User: How can a nanobody grip a site where aromatic and sulfur-containing side chains lie among charged ones? My target is a bacterial DUF433 domain-containing protein.

Target sequence: MSTERFQPTEHPHVDKILGASGIWQAVIKGTYVRVWALVGCHKRGMDEWEILRGFPTITAAQLCDALSYYNDHKDEIEAFIEKNERAYDGLLNEEQEVKT

Starting nanobody: EVQLVESGGGTVQPGGSLRLSCEVSGTGFVILRMGWDRQAPGKQRELVATITHGGKTKYADSVKGRFAISRDKDKNTVYLEMNNLKPEDTAVYYCDVKFLDGEDGELGRSWGQGTQVTVSS

Structure prediction before any mutation:
């Protein structure tokens, strides 16, 4: 029997998975790639090619659906981003500055 | 797996210059931040400089104006140009990389093996 639990969402490429801590998280269907991680990369200004190189198990369509899921579920995804804030919020703010 | 290759350490006179490099290799990760820590004998490890994906830099007060961090996105390589070196800069310098794991998007951090910088007359 599988110990993993998945639930579909209204987004065809996004499932919810129940982690060991008992917290449901949005992931790309068929993978363990967290939607909040992909959204964090996007908010940092990474283009799709850079993101897809870093996450070789997902497709451009899946990435687009993760971003769409975020737009429908901002409070949920922002909460996960804030939870990882010591790395992400600092990097996200720094990436919004124009610097070479 | 993230792999780090450091180079550029050595011994120089006060006022001299060195350039450190750290090449990050491997696939299946996203680099969020690269940088350098250092540790002198008997002292705590300290952050020296960082550079984000977007190119924003940050420096320890003790090195501002003398050190410059930069990166080459195409090679996943970070550099530390160290100018006007002082005996106080003598330490082991460590490449310091924060990344996302491409399998699940979890945060990771990795340090290099360290490279010795010695400033003495």
């Amino acid at each position: 029997m599988s110990t993993e639990r998945f639930q579909p969402t209204e987004h065809p490429h996004v499932d919810k998975i129940l982690g060991a801590s008992g917290i449901w998280q949005a992931v790309i269907k068929g993978t363990y790639v967290r939607v909040w991680a992909l959204v964090g990369c996007h908010k940092r200004g990474m283009d799709e090619w850079e993101i897809l190189r870093g996450f070789p198990t997902i497709t451009a369509a899946q990435l687009c659906d993760a971003l769409s899921y975020y737009n429908d579920h901002k409070d949920e995804i922002e909460a996960f981003i804030e939870k990882n804030e010591r790395a992400y919020d600092g990097l996200l703010n720094e990436e919004q500055e124009v610097k070479t | 797996e993230v792999q780090l290759v450091e180079s550029g350490g050595g011994t120089v006179q006060p006022g001299g210059s060195l350039r450190l490099s750290c090449e990050v290799s491997g696939t299946g990760f996203v680099i969020l931040r690269m940088g350098w820590d250092r540790q002198a004998p008997g002292k705590q490890r300290e952050l020296v400089a960082t550079i984000t994906h977007g190119g924003k830099t940050k420096y320890a007060d003790s090195v501002k104006g003398r050190f410059a961090i930069s990166r080459d996105k195409d090679k996943n390589t970070v550099y530390l140009e160290m100018n006007n070196l002082k005996p106080e800069d003598t330490a082991v310098y460590y490449c310091d990389v924060k990344f996302l794991d491409g399998e699940d998007g979890e945060l990771g951090r990795s340090w290099g093996q360290g490279t010795q910088v010695t400033v003495s007359s």

Expert: It has to cover oily surface without leaving buried charges unpaired. The structures and binding effects here are computed, so treat them as plausible guesses rather than measurements. Numbering is sequential along each chain, with no antibody scheme. Mutations are always in the binder, and each variant is built on and compared with the working design, the best so far.

User: What happens with p.His53Tyr and p.Leu100Arg?

Expert: In binder loop CDR2, His53 touches target Met46 and hydrogen-bonds to Glu50; in CDR3, Leu100 rests on target Phe55 and Tyr88. The variant ranks worse. The tyrosine keeps histidine's contacts, while in a shifted pose the arginine meets target Trp36 and Ala37 and hydrogen-bonds to Asn84. Charge may suit this aromatic patch poorly, though neither mutation is isolated.

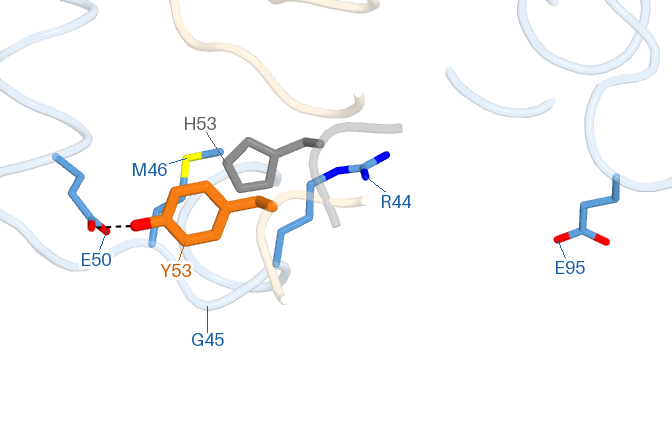
Mutation p.His53Tyr near target Met46 and Glu50, with the old side chain gray, the new orange and target residues blue. Throughout, dashed lines are the polar contacts of just the one model drawn; the text follows the consensus of the predictions, so the two can differ.

User: And p.Val30Tyr with p.Gly54Arg?

Expert: Binder Val30, in CDR1, nestles against target Cys41, Met46, Gly54 and Phe55; the binder's own Gly54, in CDR2, has no consistent contact. The pair ranks far worse, with no reliable pose. Tyrosine may overfill valine's niche, but the arginine could also be responsible.

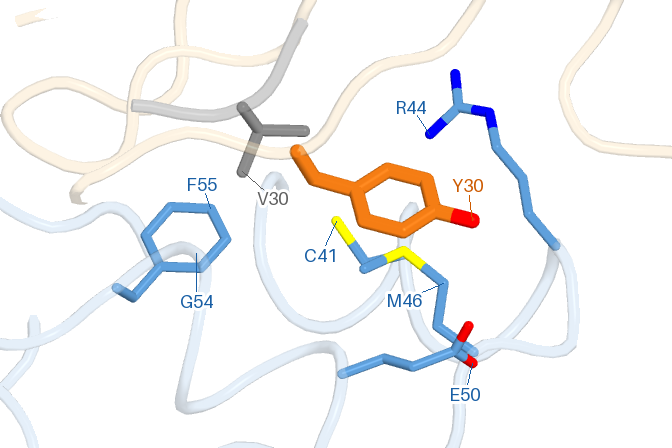
Mutation p.Val30Tyr among target Cys41, Met46, Gly54 and Phe55.

User: What about p.Gly102Gln alone?

Expert: This CDR3 glycine grazes target Val33 and the stretch from Gly54 to Thr57. Replacing it is expected to hurt greatly. No dependable pose emerges, suggesting that the loop needs glycine's small size or backbone freedom.

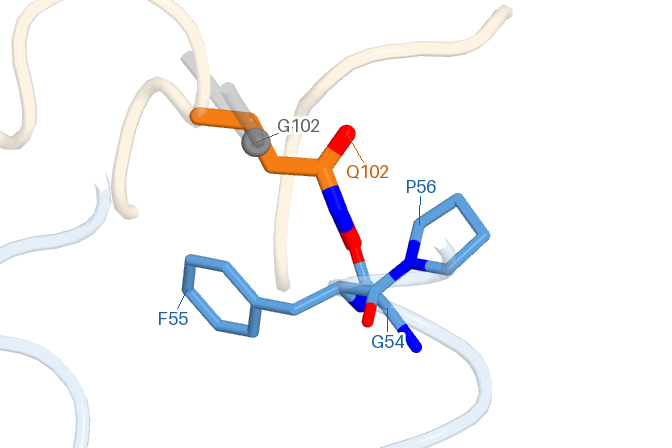
Mutation p.Gly102Gln beside target Gly54, Phe55 and Pro56.

User: How does p.Asp104Glu fare?

Expert: Binder Asp104, in CDR3, lies against target Tyr32 and pairs backbones with Arg34. The variant underperforms in silico. Glutamate still touches target Tyr32 and makes a backbone hydrogen bond and salt bridge with Arg34, while binder Arg33 gains a bridge to target Glu95. Those gains don't explain the decline, though losing the backbone pairing might.

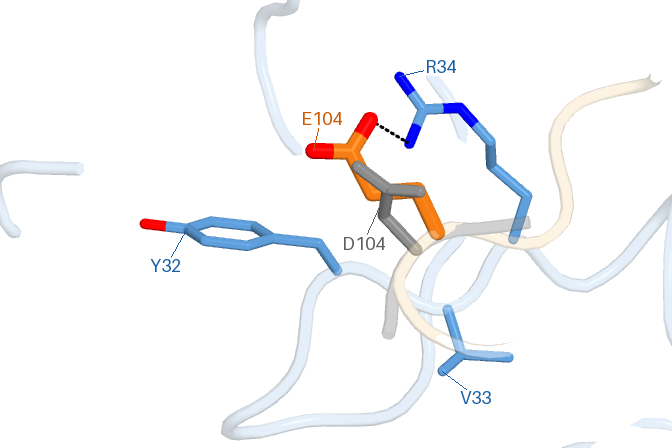
Mutation p.Asp104Glu with target Tyr32, Val33 and Arg34.

User: What of p.Val30Phe plus p.Gly102Val?

Expert: The original valine occupies the niche by target Cys41 and Met46, and the glycine skims target Pro56 and its neighbors. The combination is computed to be highly unfavorable. It cannot be placed confidently, perhaps because either addition crowds the interface.

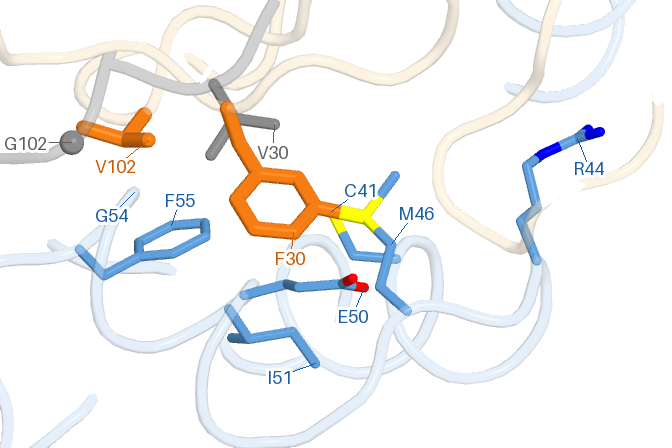
Mutations p.Val30Phe and p.Gly102Val with target Cys41, Met46 and Phe55.

User: And p.Gly54Arg with p.Asp101Gly?

Expert: Binder Gly54 lacks a steady partner, and CDR3's Asp101 only brushes target Phe55. This variant ranks far worse and has no trustworthy pose. Both variants carrying this arginine fare badly, which makes it a suspect without isolating it.

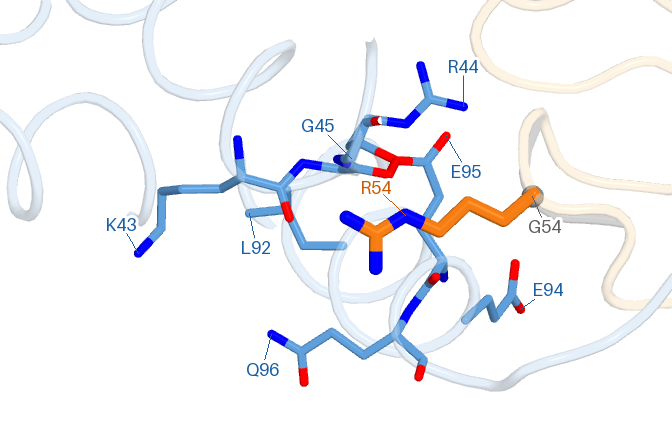
Mutation p.Gly54Arg, laid onto the earlier design's pose, near target Arg44, Glu94 and Glu95.

User: What do p.Glu103Tyr and p.Asp104Asn do?

Expert: Binder Glu103 lightly contacts target Tyr32 and Val33, while binder Asp104 holds target Tyr32 and the Arg34 backbone. The ranking is essentially unchanged, so the starting sequence remains the working design. The pose moves: tyrosine reaches target Pro56 and Thr57, while asparagine has a backbone hydrogen bond to target Arg34 but leaves Tyr32. Gains and losses may cancel.

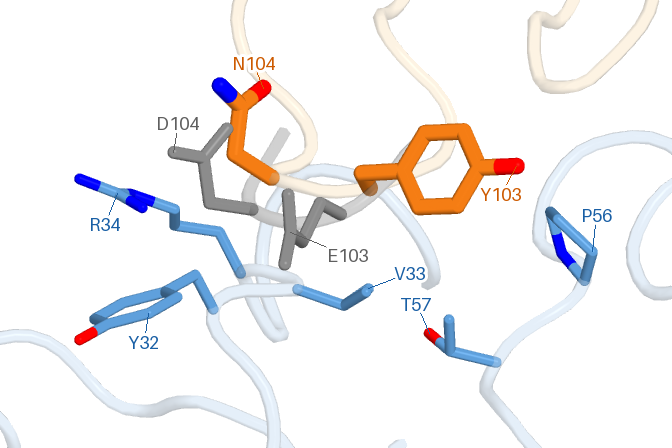
Mutations p.Glu103Tyr and p.Asp104Asn with target Tyr32, Arg34, Pro56 and Thr57.

User: How about p.Gly54Thr and p.Gly105Phe?

Expert: Binder Gly54 has no lasting contact; CDR3's Gly105 skirts target Trp36, Ala37, Phe55 and Tyr88. The pair underperforms severely in silico. Its pose is uncertain, and either glycine could be providing necessary clearance or flexibility.

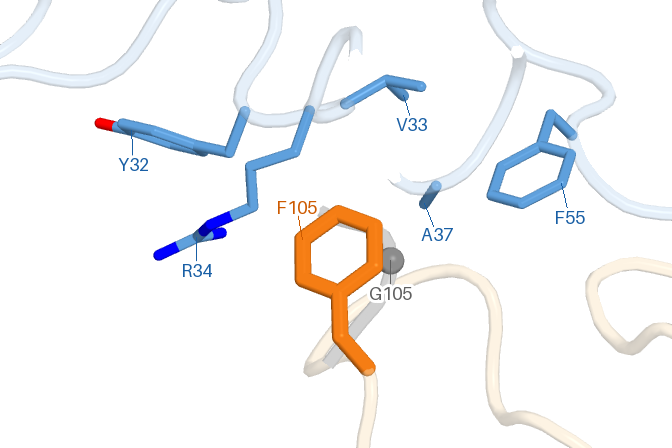
Mutation p.Gly105Phe near target Arg34, Ala37 and Phe55.

User: What about p.His53Tyr with p.Gly108Leu?

Expert: The histidine contacts target Met46 and Glu50, whereas this CDR3 glycine has no regular partner. The variant ranks better and becomes the working design. Tyrosine preserves the contacts, and leucine makes no steady ones. As the pose adjusts, binder Leu100 gains target Trp36, and the salt bridge to target Arg34 passes from binder Glu106 to Asp104. CDR3 may sit more comfortably, but neither mutation earns sole credit.

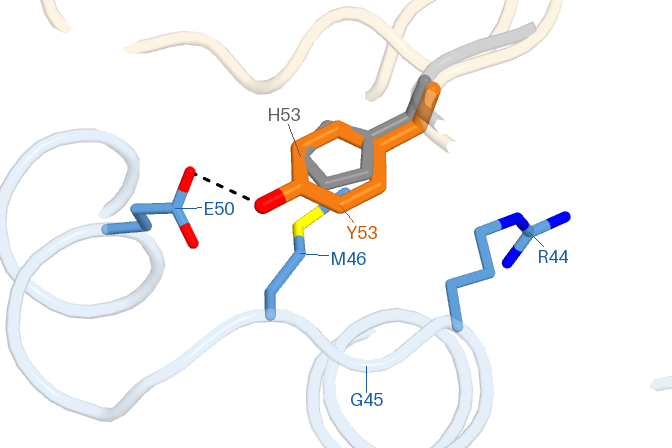
Mutation p.His53Tyr near target Met46 and Glu50, with the old binder laid onto the new pose.

User: And p.Glu103Tyr with p.Asp104Asn on this background?

Expert: The glutamate again grazes target Tyr32 and Val33; the aspartate touches target Tyr32 and holds Arg34 through backbone hydrogen bonds and a salt bridge. Here the pair is computed to be favorable, and both are kept. Tyrosine lies on target Pro56 and Thr57, while asparagine retains everything except the bridge. Adding that packing without surrendering target Tyr32 may explain the difference.

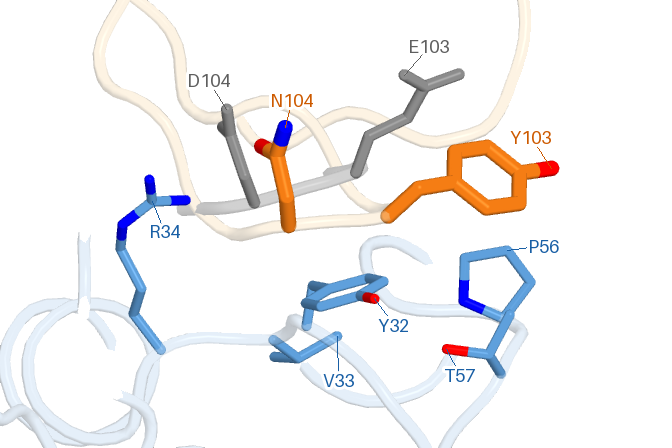
Mutations p.Glu103Tyr and p.Asp104Asn beside target Tyr32, Arg34, Pro56 and Thr57.

User: What does p.Lys98Thr do?

Expert: This CDR3 lysine leans on target Tyr88 and forms a salt bridge with Asp89. The variant outperforms the working design in silico and replaces it. Threonine keeps only the contact with target Tyr88, but the binder resettles: its Leu32 and Arg33 reach target Leu91, and that arginine hydrogen-bonds to the target's Tyr88 backbone. A shorter side chain probably lets CDR1 approach, outweighing the lost bridge.

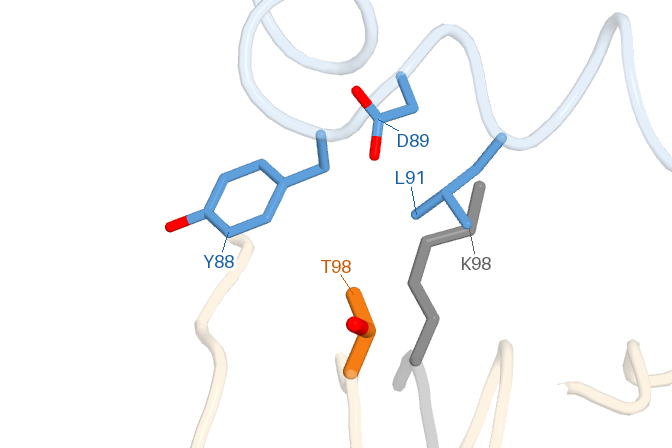
Mutation p.Lys98Thr with target Tyr88, Asp89 and Leu91.

User: How does p.Tyr53Ile compare?

Expert: Binder Tyr53 now touches target Arg44, Met46 and Glu50, hydrogen-bonding to Glu50 and, through backbone, Glu95. The mutation is expected to hurt substantially. Isoleucine retains only target Arg44, and binder Arg33 and Thr52 lose contacts with target Glu94. It apparently lacks the reach and polar group this position needs.

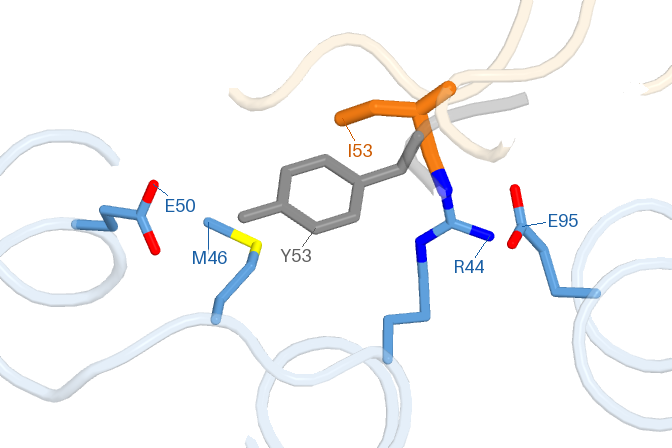
Mutation p.Tyr53Ile among target Arg44, Met46, Glu50 and Glu95.

User: And p.Val30Glu?

Expert: The valine sits against target Cys41, Met46, Gly54 and Phe55. Glutamate ranks far worse. It keeps those neighbors and hydrogen-bonds to the target's Gly54 backbone, but approaches target Glu50, and the displaced CDR1 loses target Leu91. Like-charge repulsion and burying an acid are the likely costs.

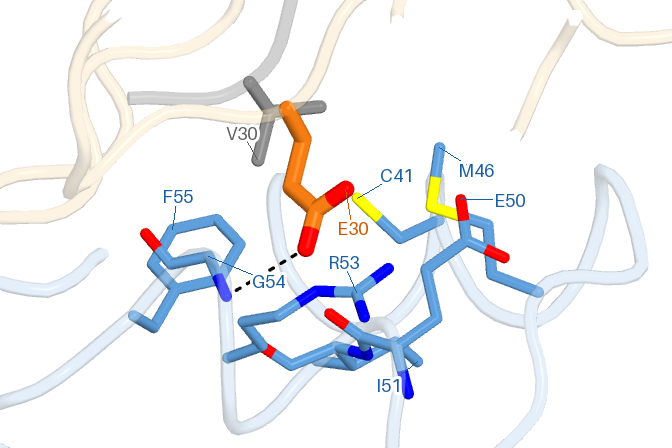
Mutation p.Val30Glu near target Met46, Glu50 and Gly54.

User: What about p.Tyr53Val with p.Lys56Tyr?

Expert: Binder Tyr53 spans target Arg44, Met46, Glu50 and Glu95, and CDR2's Lys56 hydrogen-bonds to the target's Glu97 backbone. The variant is computed to be strongly unfavorable. Valine reaches only target Arg44, the new tyrosine finds no stable partner, and binder Thr52 and Gly54 lose hydrogen bonds to target Glu95. Valine may share isoleucine's shortcomings, though losing the lysine could contribute.

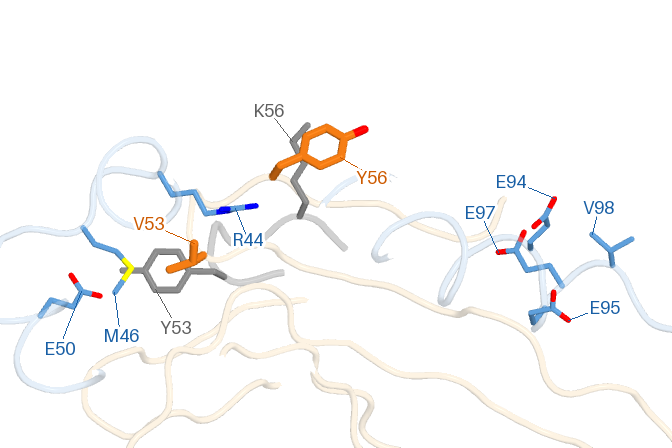
Mutations p.Tyr53Val and p.Lys56Tyr with target Arg44, Glu50, Glu95 and Glu97.

User: And p.Val30Phe with p.Gly55Pro?

Expert: The valine fills its niche beside target Phe55, while CDR2's Gly55 just reaches target Glu95. Together the mutations rank far worse, leaving no credible pose. Proline may distort the loop, or the ring may not fit: every aromatic tried at binder position 30 fares badly, though always alongside another mutation.

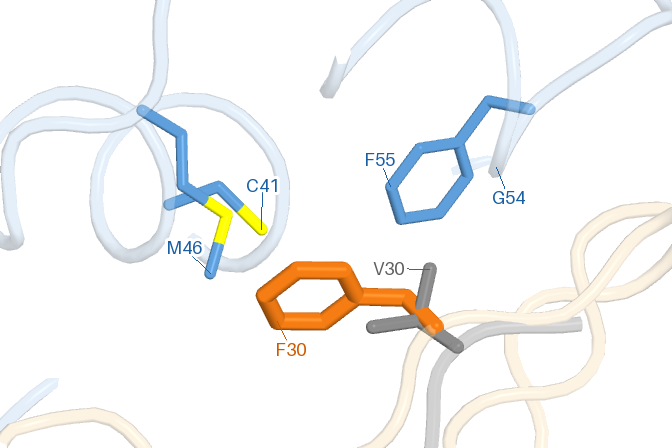
Mutation p.Val30Phe among target Cys41, Met46, Gly54 and Phe55.

User: What happens with p.Thr98Gly?

Expert: The threonine rests on target Tyr88. Removing its side chain is expected to hurt. Glycine hardly reaches that residue, binder Leu32 loses target Leu91, and binder Arg33 loses its bonds to target Tyr88 and Glu94. The position seems to need some bulk, though less than lysine's.

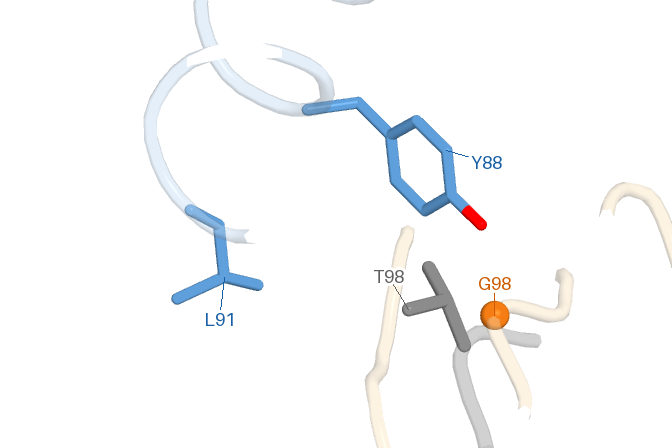
Mutation p.Thr98Gly beside target Tyr88 and Leu91.

User: How about p.Lys58Arg and p.Gly105Met?

Expert: CDR2's Lys58 forms salt bridges with target Glu94 and Glu97; binder Gly105 brushes target Val33, Arg34, Trp36, Ala37 and Phe55. The variant underperforms badly in silico. Arginine merely grazes target Asn93, while methionine presses on target Val33, Arg34 and Phe55. In the altered pose, CDR1 gains target Arg53 but loses Leu91. Methionine may lever the binder aside, although the two effects cannot be separated.

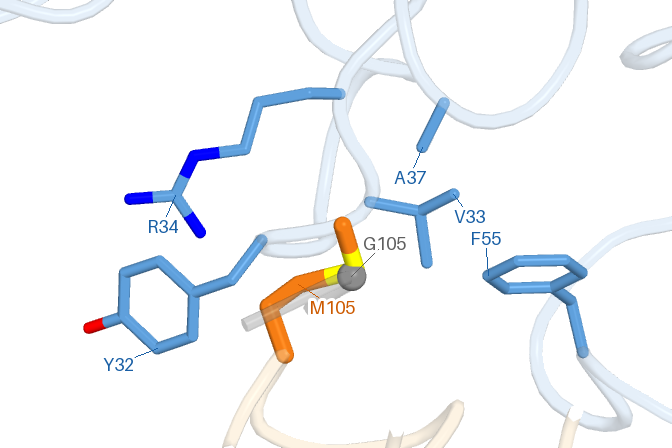
Mutation p.Gly105Met with target Val33, Arg34 and Phe55.

User: Which design comes out best, and what does this target want?

Expert: The best carries p.His53Tyr, p.Lys98Thr, p.Glu103Tyr, p.Asp104Asn and p.Gly108Leu. It ranks far better than the start, with a confidently predicted interface.

Its sequence: EVQLVESGGGTVQPGGSLRLSCEVSGTGFVILRMGWDRQAPGKQRELVATITYGGKTKYADSVKGRFAISRDKDKNTVYLEMNNLKPEDTAVYYCDVTFLDGYNGELLRSWGQGTQVTVSS

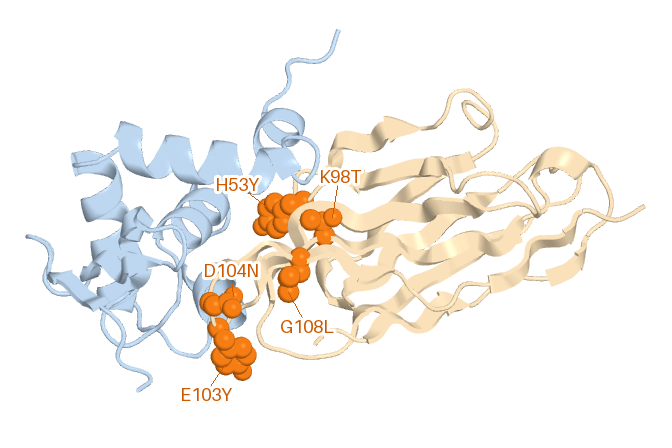
The final complex, with the target pale blue, the binder pale orange and side chains that differ from the start as orange spheres.

The predictions favor compact, nonpolar Val30 in CDR1, facing target Cys41, Met46 and Phe55. In CDR2 they favor a hydrogen-bonding aromatic, Tyr53, across target Met46 and Glu50. Binder Arg33, Thr52, Lys56 and Lys58 supply positive charge or hydrogen bonds to the target's acidic stretch of Glu94, Glu95 and Glu97.

In CDR3, they favor modestly sized Thr98 against target Tyr88, hydrophobic Leu100 against target Trp36 and Phe55, and the pairing of aromatic Tyr103, on target Pro56 and Thr57, with polar Asn104, along the target's Arg34 backbone. Binder Leu32 and Leu107, never varied, cover target Leu91.

In the binder, the predictions argue against an acid at position 30, branched aliphatics at 53, glycine at 98 and added bulk at 102. Less certainly, because the evidence comes from paired mutations, they discourage aromatics at 30 and replacing glycines 54 and 105. They also favor judging each mutation in context, since a new salt bridge can accompany a worse ranking and a neutral pair can help on another background.